# Tuning a nanobody against an archaeal response regulator

The target, a response regulator transcription factor from a Nitrososphaerota archaeon (possibly a single domain of it): MALDKPRVMIVLEDNDAITNLAGLLWLKSYEVYKASTAEECLSKISELGNRKIHVVIVSQQIALDGRAMLIVNLKRTNGETKILVVADEDTDKTKILDYGADEFTLKPISPENVADKLFMLLTREVVSDNR

The starting nanobody, numbered sequentially rather than by an antibody scheme: QVQLQESGGGLVQTGGSLRLSCKASGRIFSNARMAWSRQAPGKQREFVASILWSSGSAYYSGSVKGRFTVSRDNAKETVYLQMNDLKPEDSAVYYCAALVARDSDERVDFETYWGRGTQVTVSS

A model of the two together, with the target as the first chain:
Amino acid sequence: MALDKPRVMIVLEDNDAITNLAGLLWLKSYEVYKASTAEECLSKISELGNRKIHVVIVSQQIALDGRAMLIVNLKRTNGETKILVVADEDTDKTKILDYGADEFTLKPISPENVADKLFMLLTREVVSDNR
Amino acid sequence: QVQLQESGGGLVQTGGSLRLSCKASGRIFSNARMAWSRQAPGKQREFVASILWSSGSAYYSGSVKGRFTVSRDNAKETVYLQMNDLKPEDSAVYYCAALVARDSDERVDFETYWGRGTQVTVSS
């Protein structure tokens, strides 16, 4: 685990939801970035250069829009970046993972559950069945 | 700006209870997140609990969930931490904090206000 703060990008439609989640993650020593669209997320990651984003937390709608263009582009250009999808309660979880997402958490957003999932993603080694 | 002062710390036996208070000397912003953190000697400061000032929605670290309760009194500009079933591992300086989000286009940053801390010591 790196000594620097883990960097996370929150990609949600609602800025109040972003701020609420970010506050808890800040208290848990995460460096927090935000975006409200897939395009904004990709643009900001490109502008960060060597400051790699370790995990993208993204709403299901943004994640799956355009045949999951965000997931596909992130895995192609930033393959070590992990993707946590905030999924609808009734979603087909297999579909989310099949597009390449690394994990999901269900709505309504629980900052504790998100923090648990972030910890797991930051400490998990890559396994062959996801490649 | 807001200044925060903790009180209610002290020495307590294992299994005992304490109630900490955090009083603001100024107005707490409606969008603030109030938090409790703690730091034991030689260890990094760790998150304990937080509460949204506006709604009262509370969040807890796994190590204290079920034993500690955070609450707030908007009229008194005060946040509380009720600590039950205390263990020696809970011994630390407890800090109160207020986090107020700053406007930013790309990064979520917070103006943070910290109290001076109050010592909690749990004896065997």

The site spanned a helical face of the target (Asn20 to Leu27), a strand (Glu31 to Lys34) and a patch around Pro111. The nanobody's CDR3 lay against helix and strand, while CDR1, CDR2 and the framework met the rest. Nothing was measured: every structure and outcome here is a prediction.

Each variant was built on the best design so far, called the baseline. Swaps and headings refer to binder residues.

## 1. Positions 35, 50 and 110

With leucine in place of Ala35, asparagine in place of Ser50 and glutamate in place of Phe110, the binder was predicted to grip far less tightly. No reliable pose emerged. Phe110 had rested on the target's Ala22, Gly23 and Trp26, a nonpolar surface probably ill suited to a charge. The other two swaps may have crowded target Leu27.

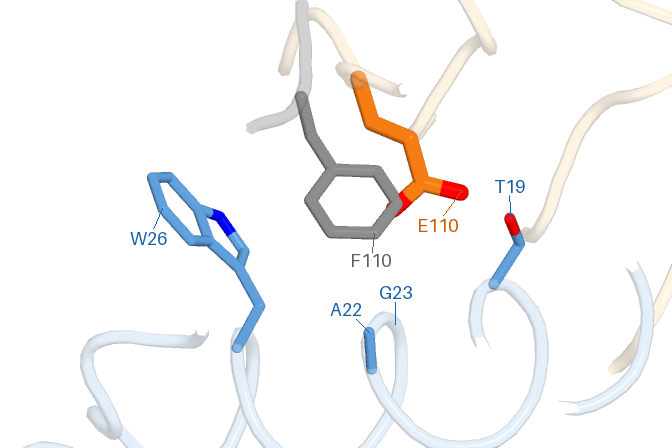
Glutamate in place of Phe110, overlaid on the earlier pose near Ala22, Gly23 and Trp26, with the old side chain gray, the new orange and the target blue. Each close-up shows one of several predicted models, with close polar atoms joined by dashes; the text counts only contacts that most of the models share.

## 2. Positions 106 and 112

Tyrosine in place of Glu106 and aspartate in place of Thr112 helped predicted binding. Tyr106 kept the backbone hydrogen bond to target Lys34, packed against Lys44 and Glu47, and hydrogen-bonded to Glu47, which a glutamate would tend to repel. Asp112 settled against target Trp26, which threonine had only grazed. Either could explain the gain, and both entered the baseline.

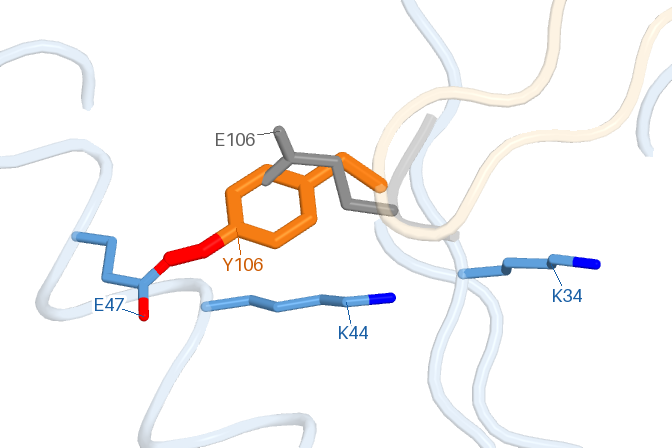
Tyrosine in place of Glu106, with target Lys34, Lys44 and Glu47.

## 3. Positions 57, 59 and 108

Given arginine in place of Ser57, leucine in place of Tyr59 and phenylalanine in place of Val108, affinity was expected to fall sharply. Arg57 found no stable partner, and Leu59 gave up a hydrogen bond to target Asn20. Binder Asp109 lost another, to Trp26. Phe108, however, extended its reach to target Ile18 and Thr19, so the contacts did not readily explain so large a drop.

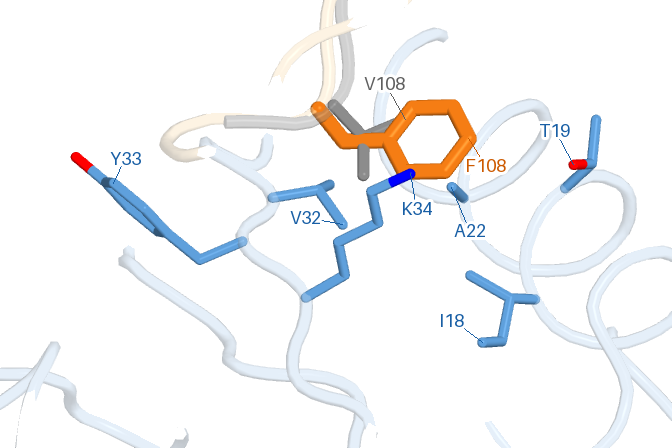
Phenylalanine in place of Val108, with target Ile18, Thr19, Ala22 and Val32.

## 4. Positions 105 and 108

With leucine in place of Asp105 and tyrosine in place of Val108, modelled binding went down steeply. Tyr108 gained a hydrogen bond to target Thr19, but position 105 lost its backbone bond to Lys44, and the bond from binder Asp109 to Trp26 again disappeared. Removing an acid near that lysine may have contributed.

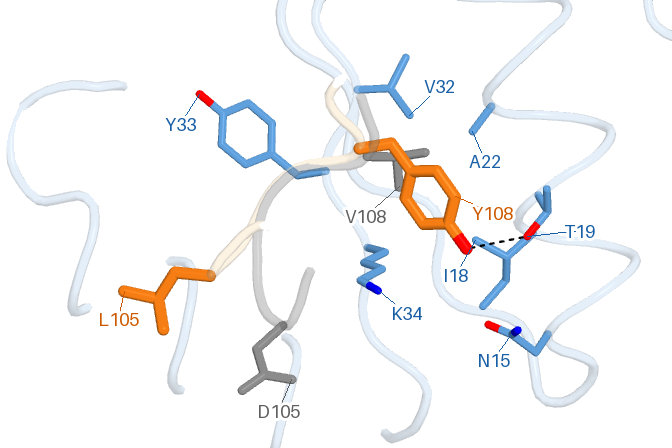
Tyrosine in place of Val108 and leucine in place of Asp105, with target Thr19, Ala22, Val32 and Lys34.

## 5. Positions 33 and 110

Valine in place of Arg33 and leucine in place of Phe110 reduced predicted binding. Valine touched target Thr19 but could not reproduce arginine's hydrogen bonds to Asn20. Leu110 held Trp26 while letting go of Ala22 and Gly23, suggesting that a branched side chain covered this helix less well than a flat ring.

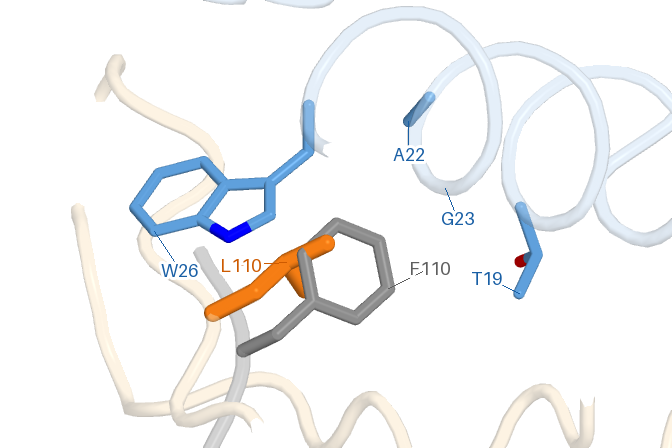
Leucine in place of Phe110, with target Ala22, Gly23 and Trp26.

## 6. Positions 59 and 108

Leucine in place of Tyr59 and tryptophan in place of Val108 likely disfavored complex formation, and strongly. Leu59 again lacked the bond to target Asn20. Trp108 added Thr19, but binder Arg107 lost its packing on Glu31, and Asp109 its bond to Trp26. The bulky indole may have displaced its CDR3 neighbors.

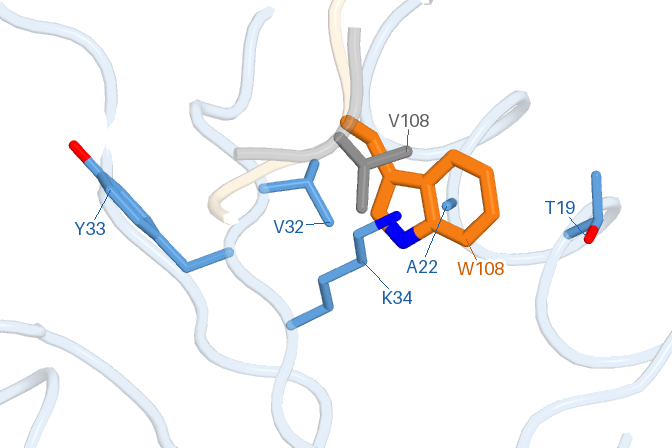
Tryptophan in place of Val108, with target Thr19, Ala22, Val32 and Lys34.

## 7. Positions 33, 59 and 108

The form with glutamine in place of Arg33, leucine in place of Tyr59 and phenylalanine in place of Val108 was predicted to grip more tightly. Gln33 preserved both hydrogen bonds to target Asn20, and binder Ser50 added another. Leu59 packed on Asn20 and Pro111, while Phe108 lay between helix and strand.

All three joined the baseline. Variant 3 had shared two of these swaps but carried arginine at both 33 and 57, so their value apparently depended on context.

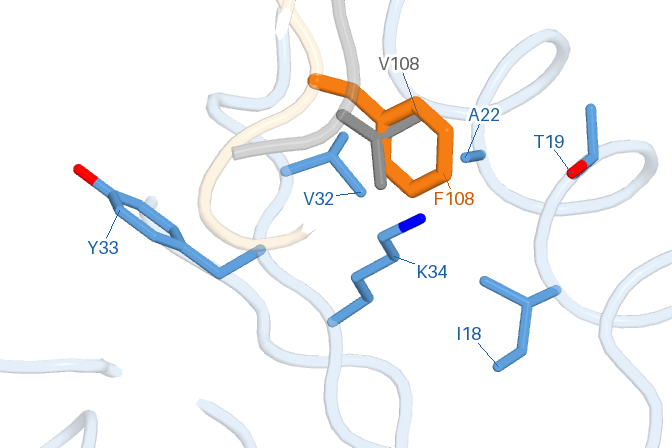
Phenylalanine in place of Val108, with target Ile18, Ala22, Val32 and Lys34.

## 8. Positions 50, 106 and 110

Arginine in place of Ser50, tryptophan in place of Tyr106 and asparagine in place of Phe110 badly hurt predicted binding. The pose shifted, with Arg50 bonding to target Asn20 and binder Gln33 losing its hold there. Trp106 added target Leu48, but the small, polar Asn110 kept only Trp26. A disturbed fit on the helix plausibly outweighed the extra contact.

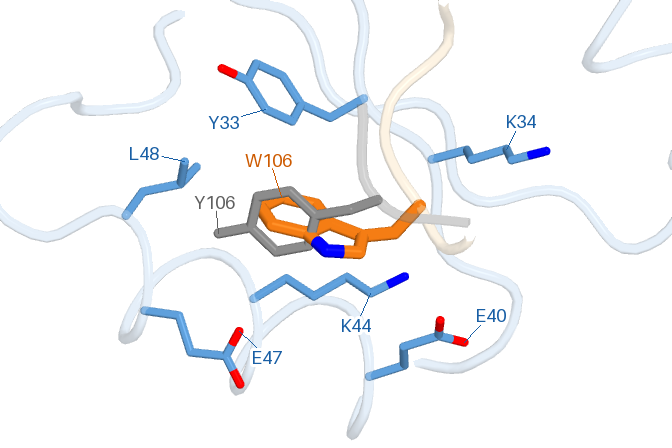
Tryptophan in place of Tyr106, with target Tyr33, Lys44 and Leu48.

## 9. Positions 33, 107 and 112

With tyrosine in place of Gln33, proline in place of Arg107 and valine in place of Asp112, expected affinity decreased. Tyr33 traded the hydrogen bonds to target Asn20 for packing and a bond to the Leu24 backbone. Pro107 forfeited the salt bridge to Glu31 and may have distorted the loop, since binder Tyr106 lost its backbone bond to Lys34. Val112 still touched target Trp26.

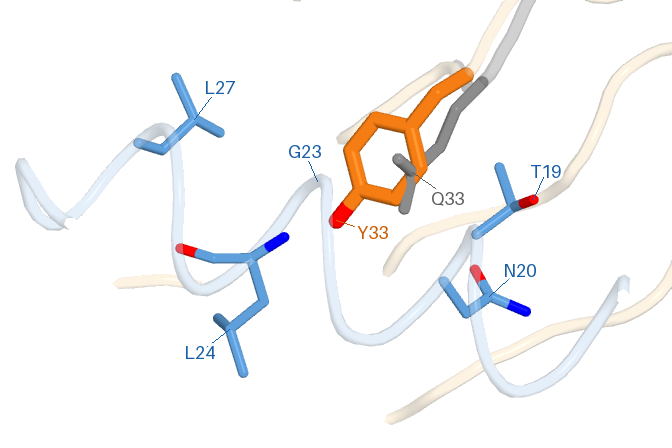
Tyrosine in place of Gln33, with target Asn20, Gly23 and Leu24.

## 10. Positions 59, 107, 108 and 110

Phenylalanine in place of Leu59, isoleucine in place of Arg107, arginine in place of Phe108 and methionine in place of Phe110 sent modelled binding down. The loop slipped by one residue: Ile107 took over the packing on target Ala22 and the backbone bond to Val32, while Arg108 moved to Glu31. That niche seemed to prefer a hydrophobic occupant. Met110 lost target Ala22, although Phe59 gained Leu24 and Ile109.

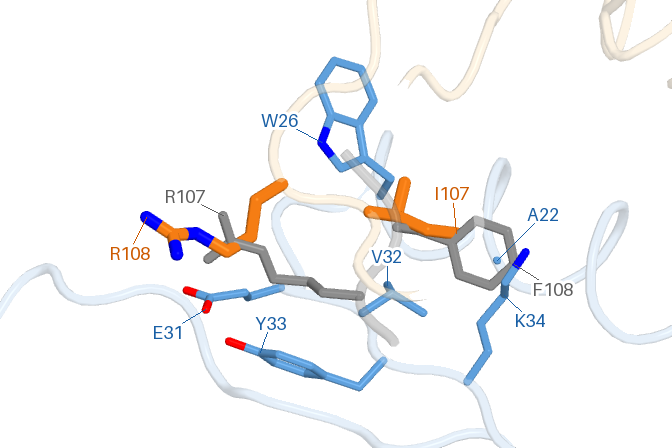
Arginine in place of Phe108 and isoleucine in place of Arg107, with the old binder overlaid on the new pose near target Ala22, Glu31 and Val32.

## 11. Positions 29, 57, 99 and 101

Proline in place of Phe29, arginine in place of Ser57, isoleucine in place of Leu99 and leucine in place of Ala101 improved predicted binding. Arg57, unpartnered in variant 3, now formed a salt bridge with target Asp14 and packed on Asp16. This charge match was a plausible source of the gain, though it was not tested alone. Ile99 kept only target Leu27, and Pro29 and Leu101 made no lasting contact. All four passed into the baseline.

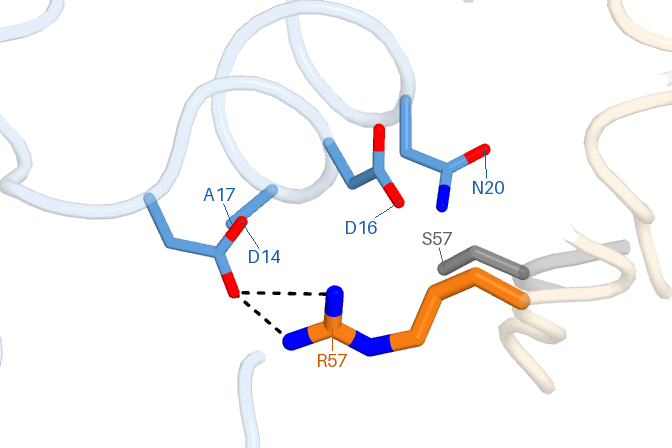
Arginine in place of Ser57, with target Asp14, Asp16 and Asn20.

## 12. Positions 50 and 112

Threonine in place of Ser50 and phenylalanine in place of Asp112 likely worked heavily against complex formation. No dependable pose remained to explain why. Ser50 had sat beside target Asn20, and Asp112 against Trp26 and Leu27, so either site may have lacked room for more bulk.

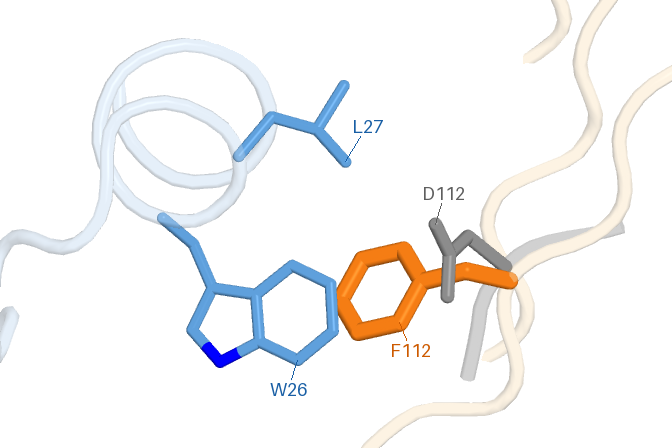
Phenylalanine in place of Asp112, overlaid on the earlier pose near target Trp26 and Leu27.

## 13. Positions 59, 99, 107 and 112

With tyrosine in place of Leu59, leucine in place of Ile99, lysine in place of Arg107 and alanine in place of Asp112, the predicted grip was about as tight. Lys107 preserved the salt bridge to target Glu31, Tyr59 exchanged Pro111 for a bond to the Ala17 backbone, and Leu99 regained Gly23. Ala112 only brushed Trp26 and Leu27. Gains and losses may have cancelled, and the baseline stood.

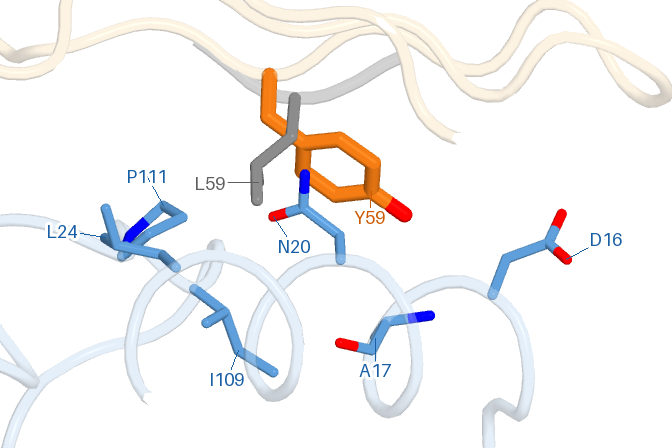
Tyrosine in place of Leu59, with target Ala17, Asn20 and Pro111.

## 14. Positions 57, 105 and 110

Leucine in place of Arg57, glutamate in place of Asp105 and isoleucine in place of Phe110 severely hurt predicted binding, leaving no trustworthy pose. The swaps removed the charge facing target Asp14, altered the residue bonded to Lys44 and took the ring off Gly23 and Trp26. Their shares of the loss could not be separated.

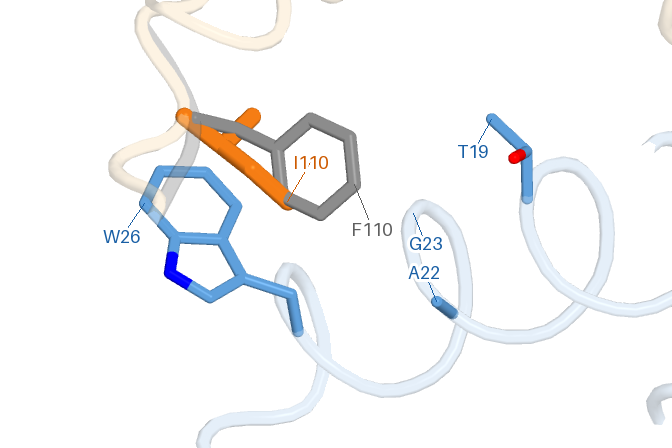
Isoleucine in place of Phe110, overlaid on the earlier pose near target Ala22, Gly23 and Trp26.

## 15. Positions 58 and 102

With threonine in place of Ala58 and leucine in place of Arg102, expected affinity stayed put, as did the baseline. Neither original residue had steadily engaged the target. Thr58 merely skimmed target Asn20, and binder Gln33 lost one hydrogen bond to it at no evident cost.

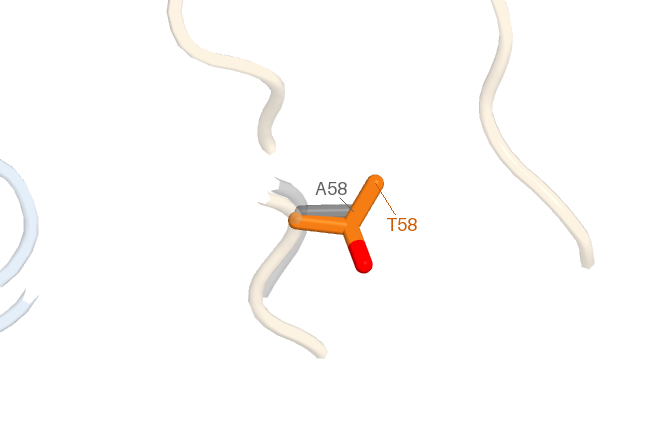
Threonine in place of Ala58, with no target residue close enough to draw.

## 16. Positions 100, 102, 106 and 108

Isoleucine in place of Val100, leucine in place of Arg102, leucine in place of Tyr106 and valine in place of Phe108 left modelled binding about level. Positions 100 and 102 remained clear of the target. Val108 lost target Ile18 and Ala22 but kept the backbone bond to Val32, while Leu106 added Lys44 and Glu47. That packing may have offset the losses, which included polar links to Glu31, Lys34 and Lys44. The baseline was kept.

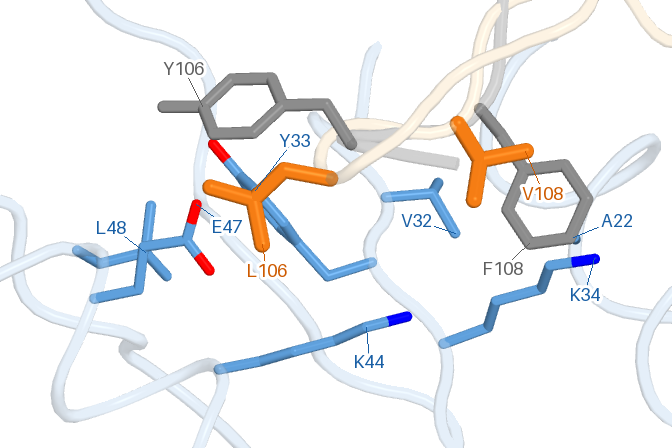
Valine in place of Phe108 and leucine in place of Tyr106, with target Ala22, Val32, Tyr33 and Leu48.

## What the predictions favored

Variant 11, carrying the swaps from variants 2 and 7, was the best design, with a confidently modelled interface and far better predicted binding than the start.

Its sequence: QVQLQESGGGLVQTGGSLRLSCKASGRIPSNAQMAWSRQAPGKQREFVASILWSSGRALYSGSVKGRFTVSRDNAKETVYLQMNDLKPEDSAVYYCAAIVLRDSDYRFDFEDYWGRGTQVTVSS

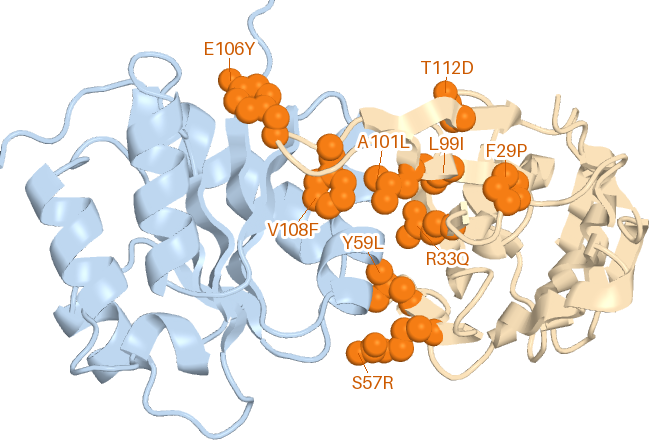
The final complex, with the target pale blue, the binder pale orange and side chains changed from the start as orange spheres.

On the target's helix, the predictions favored phenylalanine at binder position 110, covering Ala22, Gly23 and Trp26, and a hydrogen-bonding residue such as glutamine at 33, facing Asn20. Along the strand, they favored phenylalanine or valine at 108, backbone-paired with Val32, and tyrosine or leucine at 106, against Tyr33. Positive charges suited binder 107, opposite Glu31, and, in the later designs, 57, opposite Asp14.

Every variant that replaced Phe110, Ser50 or Asp105 fared worse, as did those with tyrosine, tryptophan or arginine at 108, proline at 107 or phenylalanine at 112. These swaps looked best avoided, although each came with others and none could be blamed alone.